Mutating a nanobody against an Ignisphaera aggregans PadR family regulator

The nanobody covered a mostly helical surface of the PadR family transcriptional regulator from Ignisphaera aggregans, with tyrosines, a leucine, serines and basic residues spread over the helices and adjoining loops. All structures and binding effects described here were computed, and however plausible, none was measured.

Target sequence: MNSEIEFDRDYRYIIEEPFIKGLLRILILSALKEGEKRGYQVYRYIVNKIRLKVSLSTMYTLLKELKDKDFIVNIEGVYHLTEKGRKALEIFMRKYNDIKSIFI

Starting nanobody sequence: QVQLQESGGGLVQAGGSLRVSCAASGRGFSRLPVAWFRQAPGKEREFLAAMFPEDDTEYGDSVRGRFTISRDYAKNSVDLQLDGLRPEDTAVYYCAAGDTIIDIKSPSEYDYWGQGTQVTVSS

The predicted pose of the binder on its target:
Amino acid sequence: MNSEIEFDRDYRYIIEEPFIKGLLRILILSALKEGEKRGYQVYRYIVNKIRLKVSLSTMYTLLKELKDKDFIVNIEGVYHLTEKGRKALEIFMRKYNDIKSIFI
Amino acid sequence: QVQLQESGGGLVQAGGSLRVSCAASGRGFSRLPVAWFRQAPGKEREFLAAMFPEDDTEYGDSVRGRFTISRDYAKNSVDLQLDGLRPEDTAVYYCAAGDTIIDIKSPSEYDYWGQGTQVTVSS
């Protein structure tokens, strides 16, 4: 196997995917803070903001996870941020308000 | 991995109706966008409609109001109802699926394709 192919696989699975999945949870909450959205509208909002291709199936899995834990709710096909979800986003922002300094 | 199989094509007179179906096998089909395209001889594939998870839909401009996409949960299929058919609707109709779709109207965004089903509309 070519070492370039092995590196690309390791980068994707060890570095990129775990980061993207964590980021997607926050981005979903942020998208819904801006306003209620259908699932595809959440997806379109996210991909337009971060300019990275993300898996639709992964995003819908995370929507279900967040809904099952009551961070969001779905009413007639439209996702809404709950008070729990709003609080979670506020806690995240307070705890990690300097996160951008990690990348400077 | 997803495998797609179209069915329901045939010969129909102008003004008639036809229903084409895209049956799928494999895990996660319900979580993937599924689109219908068509291709007439010598033409590029044309986007017709897409079905997203949770029944969100999108239509191409040329078929809006005449074609209706729907999901049949019992058959695990995504169907396209073709109404008001015209001779210029004659084409091979393809279903496609993909997981990282930004431009839904671009065939290059879709990873899985069926073999197509022929629809022929006579005047």
């Amino acid at each position: 196997m070519n070492s370039e192919i092995e590196f690309d696989r390791d980068y994707r699975y060890i570095i990129e995917e775990p980061f993207i999945k964590g980021l997607l949870r926050i981005l979903i909450l942020s998208a819904l803070k801006e306003g209620e959205k259908r699932g595809y509208q959440v997806y379109r909002y996210i991909v337009n903001k971060i300019r990275l291709k993300v898996s639709l199936s992964t995003m819908y899995t995370l929507l279900k996870e967040l809904k099952d834990k009551d961070f969001i709710v779905n009413i007639e096909g439209v996702y809404h941020l709950t008070e729990k979800g709003r609080k979670a986003l506020e806690i995240f922002m307070r705890k990690y308000n300097d996160i951008k300094s990690i990348f400077i | 991995q997803v495998q797609l199989q179209e069915s329901g094509g045939g010969l129909v007179q102008a003004g008639g109706s036809l229903r084409v179906s895209c049956a799928a096998s494999g895990r996660g089909f319900s979580r993937l966008p599924v689109a219908w395209f068509r291709q007439a001889p010598g033409k590029e594939r044309e986007f017709l409609a897409a079905m997203f998870p949770e029944d969100d839909t999108e239509y191409g401009d040329s078929v809006r109001g005449r074609f209706t996409i729907s999901r049949d949960y019992a058959k695990n299929s995504v169907d396209l109802q073709l109404d008001g058919l015209r001779p210029e609707d004659t084409a091979v109709y393809y279903c496609a699926a993909g997981d990282t779709i930004i431009d839904i109207k671009s065939p290059s965004e879709y990873d899985y394709w069926g073999q197509g089903t022929q629809v022929t509309v006579s005047s």

Numbering ran sequentially along each chain, without an antibody scheme. Initially, the binder's Pro33 in CDR1 lay against target Leu56. In CDR2, Phe52 met target Tyr40, Pro53 and Glu54 met target Tyr60, and Asp56 paired with target Arg38. CDR3 reached target Tyr40, Arg44, Lys53 and Ser55 through Ser57. Each variant was made from, and compared with, the best design so far, called the template.

The first mutation was phenylalanine 52 to serine. It was predicted to hurt binding badly. The ring had rested on target Tyr40, and the variant could not be placed reliably on the target. A small hydroxyl side chain probably could not replace that broad nonpolar contact.

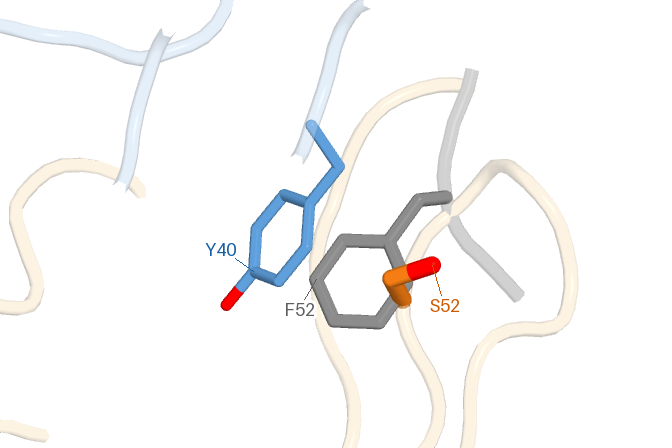
Phenylalanine 52 to serine beside target Tyr40, with the old side chain gray, the new one orange and target residues blue. Here and below, any dashes link polar atoms that lie close in one sampled model; the description keeps to bonds found in a majority of the models.

Aspartate 99 to serine in CDR3: predicted binding down against the template. The aspartate had hydrogen-bonded to target Ser55 and Ser57 and to the backbone of Leu56 and Ser57. No dependable pose emerged with serine. Backbone amides at the start of a helix often favor a nearby negative charge, which may be what serine lacked.

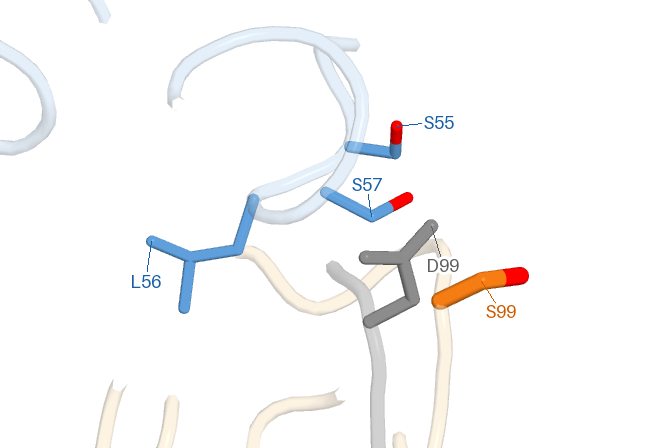
Aspartate 99 to serine, with target Ser55, Leu56 and Ser57.

The complex bearing threonine 100 to phenylalanine was predicted to be tighter than the template's. This CDR3 threonine had contacted only target Lys53, whereas the ring lay along Lys53, Val54 and Ser55. Covering more of that loop plausibly explained the gain, and the variant became the template.

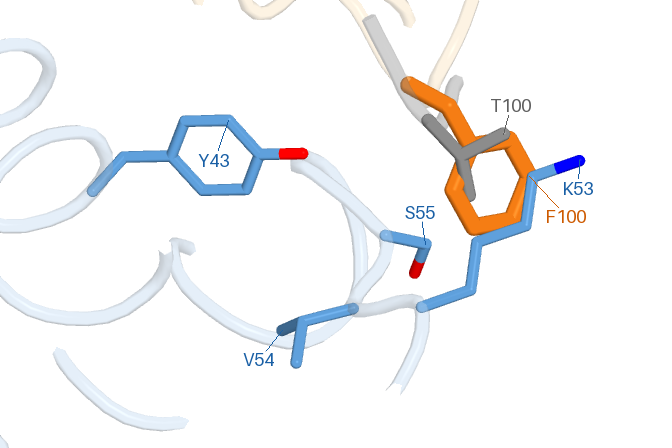
Threonine 100 to phenylalanine, with target Tyr43, Lys53, Val54 and Ser55.

Computed affinity after glutamate 58 to arginine: greatly reduced. In the template, this CDR2 glutamate formed a salt bridge with target Arg38 and leaned on Tyr40. The variant's placement was uncertain, but reversing the charge presumably turned attraction into repulsion.

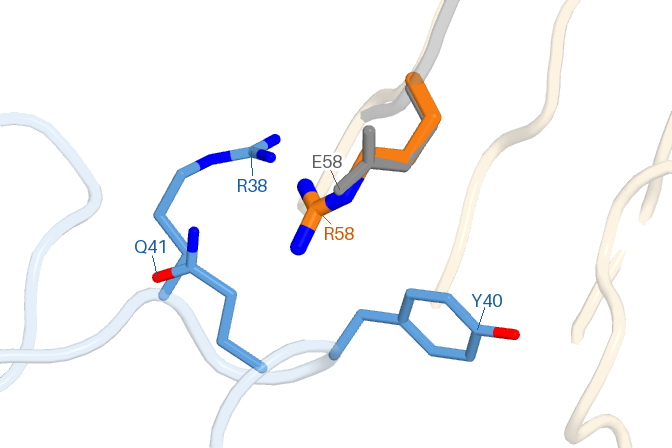
Glutamate 58 to arginine, laid onto the earlier design's pose, with target Arg38, Tyr40 and Gln41.

The valine 34 to isoleucine variant was assessed next, and its modelled binding was on par with the template's. Neither side chain made lasting contact with the target from this CDR1 position, so the extra carbon apparently mattered little. The template was kept.

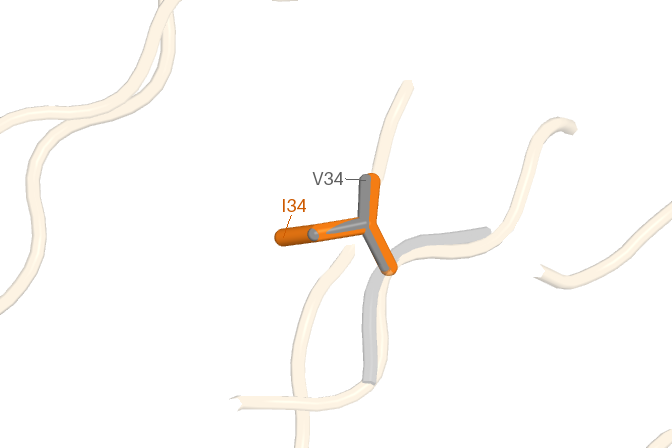
Valine 34 to isoleucine, with no target residue near enough to draw.

With phenylalanine 52 to leucine, threonine 57 to valine and aspartate 99 to asparagine, affinity was estimated to be lower than the template's. The binder's Phe52 had by now been contacting target Tyr40, Leu56 and Tyr60, its Thr57 backbone had bonded to target Arg38, and its Asp99 had held target Ser55 through Ser57. The variant gave no trustworthy pose. Losing the ring or the charge could have been responsible, but the effects were inseparable.

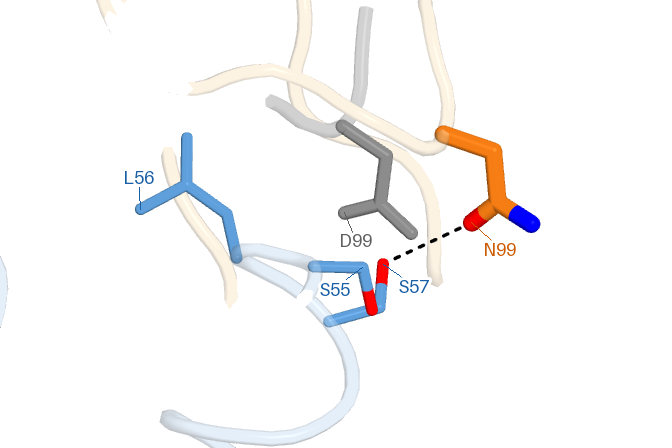
Aspartate 99 to asparagine, with target Ser55, Leu56 and Ser57.

Next came valine 34 to isoleucine, phenylalanine 52 to tryptophan and isoleucine 102 to alanine. Together they were predicted to help binding. Binder Trp52 lay against target Tyr40, Tyr43 and Leu56, trading Tyr60 for Tyr43, while residue 34 still had no steady contact. In CDR3, Ile102 had touched target Val47 and bonded through its backbone to Tyr40, whereas alanine only grazed Val47.

Elsewhere, binder Glu54 exchanged a salt bridge with target Lys67 for packing and a hydrogen bond with Tyr79. Target Tyr40 gained contact with binder Asp56 and lost it with Ile101 and Ile104. The larger ring may have suited the tyrosines, but no single mutation could be credited. All three entered the template.

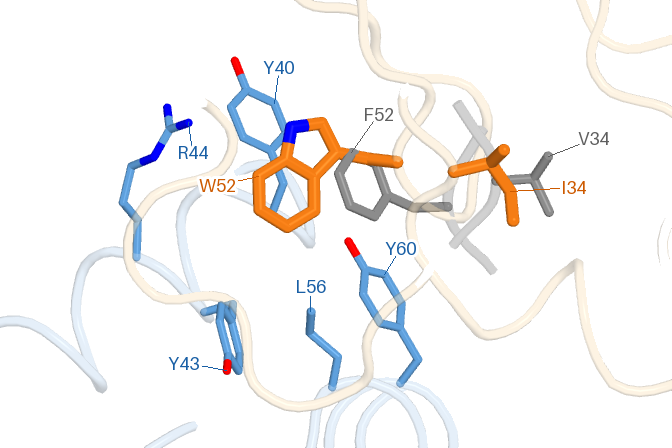
Phenylalanine 52 to tryptophan and valine 34 to isoleucine, with target Tyr40, Tyr43, Leu56 and Tyr60.

Tryptophan 52 to asparagine on the binder: predicted binding sharply down. Where the indole had met target Tyr40, Tyr43 and Leu56, asparagine merely brushed Tyr40 and Tyr60, and contacts shifted in all three binder loops. Like serine earlier, it seemed too small and polar for this patch.

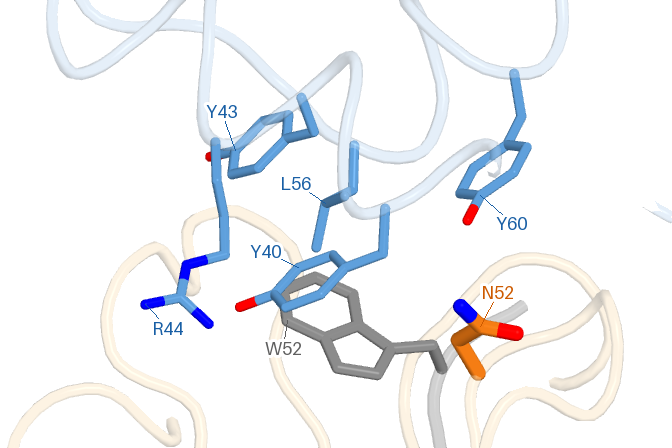
Tryptophan 52 to asparagine, with target Tyr40, Tyr43, Leu56 and Tyr60.

The complex carrying glycine 98 to arginine was modelled as much looser than the template's. This CDR3 glycine had only skimmed target Leu56. Arginine brought a positive charge close to target Lys53, a likely source of repulsion, and binder Phe100 swapped its contact with target Ser55 for one with Val47.

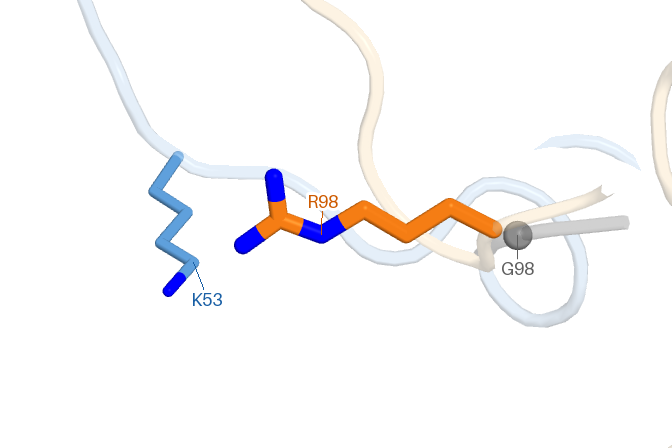
Glycine 98 to arginine, with target Lys53.

Predicted affinity after proline 33 to valine: improved. Both residues sat against target Leu56, so the contacts did not explain the gain. A branched side chain may have fitted the leucine more closely, or removing proline may have eased CDR1. This variant became the template.

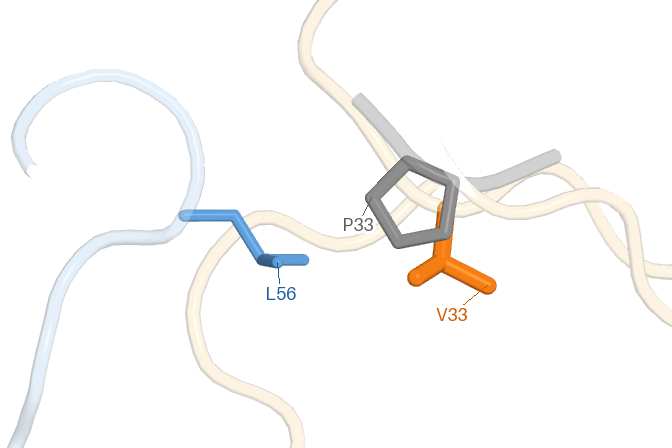
Proline 33 to valine, with target Leu56.

The next variant combined aspartate 56 to glutamine, glycine 98 to alanine and phenylalanine 100 to leucine, and its computed binding was weaker than the template's. Glutamine stayed against target Arg38 and Tyr40 but lacked the salt bridge to Arg38. Alanine, like glycine, scarcely reached target Leu56. Leucine kept target Lys53 and Val54 but lost Ser55, and binder Ile101 came off target Leu56. Both the lost charge and the reduced packing may have contributed.

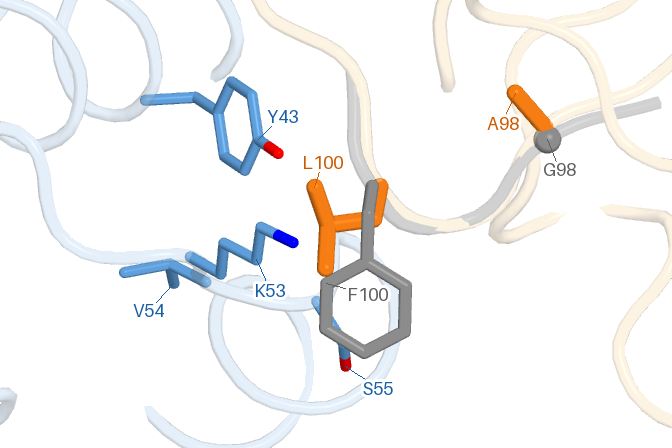
Phenylalanine 100 to leucine and glycine 98 to alanine, with target Tyr43, Lys53, Val54 and Ser55.

The arginine 31 to tyrosine variant's affinity was estimated to be close to the template's. The CDR1 arginine had touched target Ser57 and Thr61, hydrogen-bonding to the latter, while tyrosine lay against Ser57 and Tyr60. The new contact perhaps offset the lost ones. Arginine was retained.

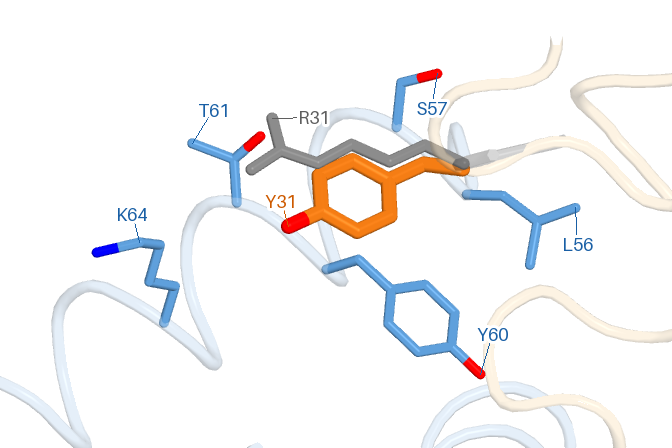
Arginine 31 to tyrosine, with target Ser57, Tyr60 and Thr61.

Glutamate 54 to phenylalanine followed. It was predicted to hurt binding severely. The ring still met target Tyr60, but the glutamate's packing and hydrogen bond with Tyr79 were gone. Binder Arg31 also lost its packing on target Thr61, as did binder Ile101 on target Leu56. Phenylalanine apparently could not substitute for a polar link to the tyrosine hydroxyl.

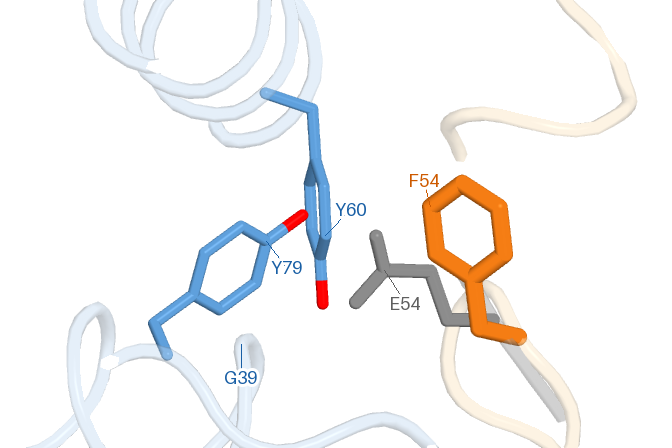
Glutamate 54 to phenylalanine, with target Gly39, Tyr60 and Tyr79.

Glutamate 54 to threonine, aspartate 99 to glutamate and isoleucine 101 to tyrosine on the binder: predicted binding far down. In the template, these positions had engaged target Tyr60 and Tyr79, Ser55 through Ser57, and Tyr43 and Leu56, respectively. No convincing arrangement was found for the variant, so the loss could not be traced to any one mutation.

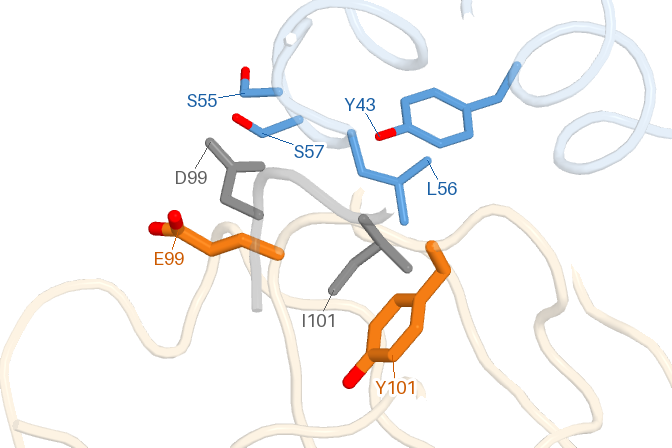
Aspartate 99 to glutamate and isoleucine 101 to tyrosine, with target Tyr43, Ser55, Leu56 and Ser57.

The complex with aspartate 99 to glutamate alone was expected to be about as tight as the template's. Of the aspartate's contacts, only the backbone-to-backbone hydrogen bond with target Leu56 survived, and binder Arg31 and Ile101 lost some packing. The contacts did not explain this tolerance, though the contrast with serine suggested that charge mattered more than the exact hydrogen bonds. The result also pointed toward the other mutations, or their combination, in the preceding variant. Aspartate stayed.

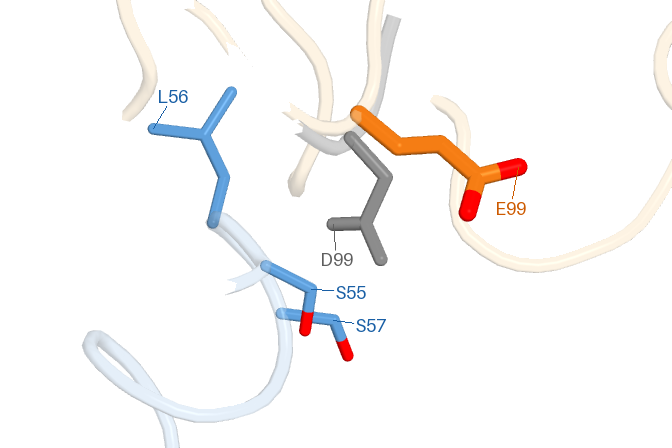
Aspartate 99 to glutamate, with target Ser55, Leu56 and Ser57.

Modelled affinity after isoleucine 101 to arginine: greatly reduced. This CDR3 residue kept its backbone hydrogen bond to target Tyr43 but no longer rested on Leu56, and binder Phe100 lost target Ser55. A long, charged side chain was probably a poor partner for the nonpolar leucine.

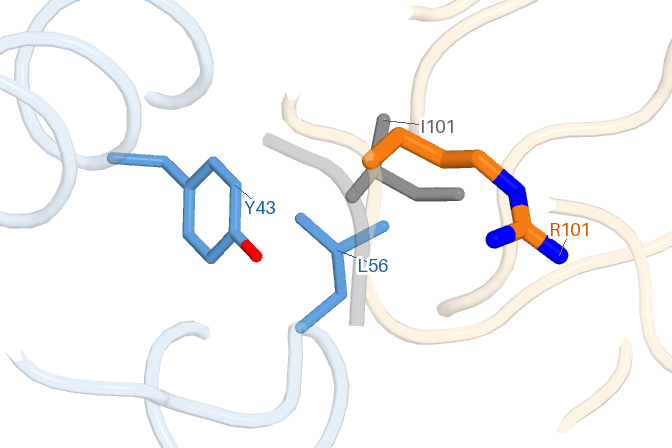
Isoleucine 101 to arginine, with target Tyr43 and Leu56.

Arginine 31 to glycine, tryptophan 52 to isoleucine and aspartate 56 to glutamate were assessed together, and predicted binding was weaker than the template's. Glycine gave up target Thr61 and only grazed Leu56 and Ser57. Isoleucine reached target Tyr40 alone, and glutamate kept the salt bridge to target Arg38 but left Tyr40. Hydrogen bonds from CDR3 rearranged, and binder Glu58 lost its salt bridge, by then made with target Arg44. Reduced packing at position 52 fitted earlier results, but was not isolated here.

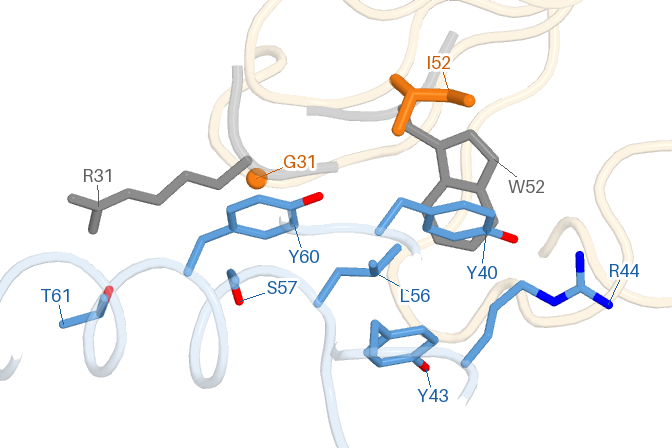
Arginine 31 to glycine and tryptophan 52 to isoleucine, with target Tyr40, Tyr43, Leu56, Ser57 and Thr61.

The glutamate 54 to tyrosine variant's affinity was estimated to be far lower than the template's. Like phenylalanine, tyrosine kept target Tyr60 and lost Tyr79. Binder Val33 and Ile101 both came off target Leu56, and binder Arg31 lost its packing on target Thr61. Even with a hydroxyl, a bulky ring here seemed to unsettle the wider interface.

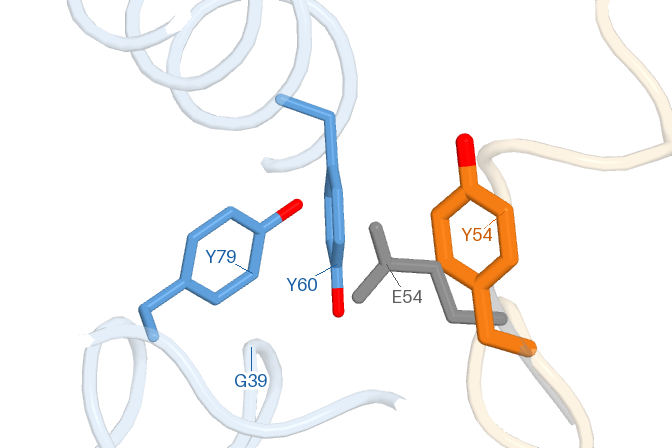
Glutamate 54 to tyrosine, with target Gly39, Tyr60 and Tyr79.

Then came glutamate 58 to aspartate. It left predicted binding essentially unchanged. Either acid formed the salt bridge with target Arg44, suggesting that charge counted for more than length. The template kept glutamate.

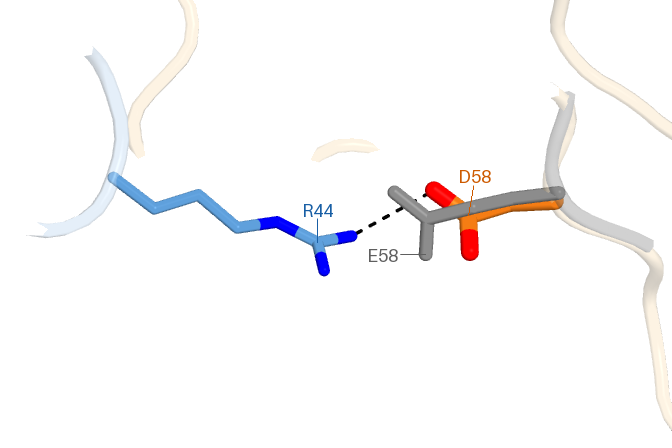
Glutamate 58 to aspartate, with target Arg44.

The best design overall carried proline 33 to valine, valine 34 to isoleucine, phenylalanine 52 to tryptophan, threonine 100 to phenylalanine and isoleucine 102 to alanine. It was predicted to bind far better than the starting nanobody, with moderate confidence in the modelled interface.

Final sequence: QVQLQESGGGLVQAGGSLRVSCAASGRGFSRLVIAWFRQAPGKEREFLAAMWPEDDTEYGDSVRGRFTISRDYAKNSVDLQLDGLRPEDTAVYYCAAGDFIADIKSPSEYDYWGQGTQVTVSS

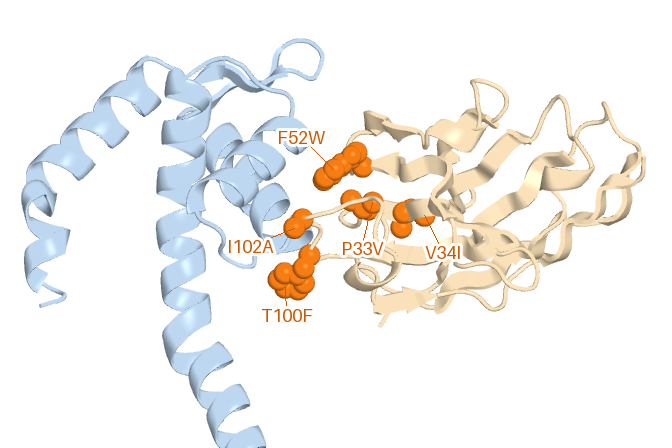
The whole final complex, with the target pale blue, the binder pale orange and side chains that differ from the start as orange spheres.

Against this target, the predictions favored a nonpolar center on the binder: a large aromatic at position 52 against target Tyr40, Tyr43 and Leu56, valine at 33 and isoleucine at 101 against the same leucine, and phenylalanine at 100 along target Lys53 through Ser55. Around that center they favored acids, with glutamate at 54 bonding to target Tyr79, carboxylates at 56 and 58 facing target Arg38 and Arg44, and either acid at 99 beside the helix beginning at target Leu56. Binder positions 31 and 34 tolerated the single mutations tried. The predictions argued against small polar residues at 52, serine at 99, aromatic rings at 54, and arginine at 58, 98 or 101.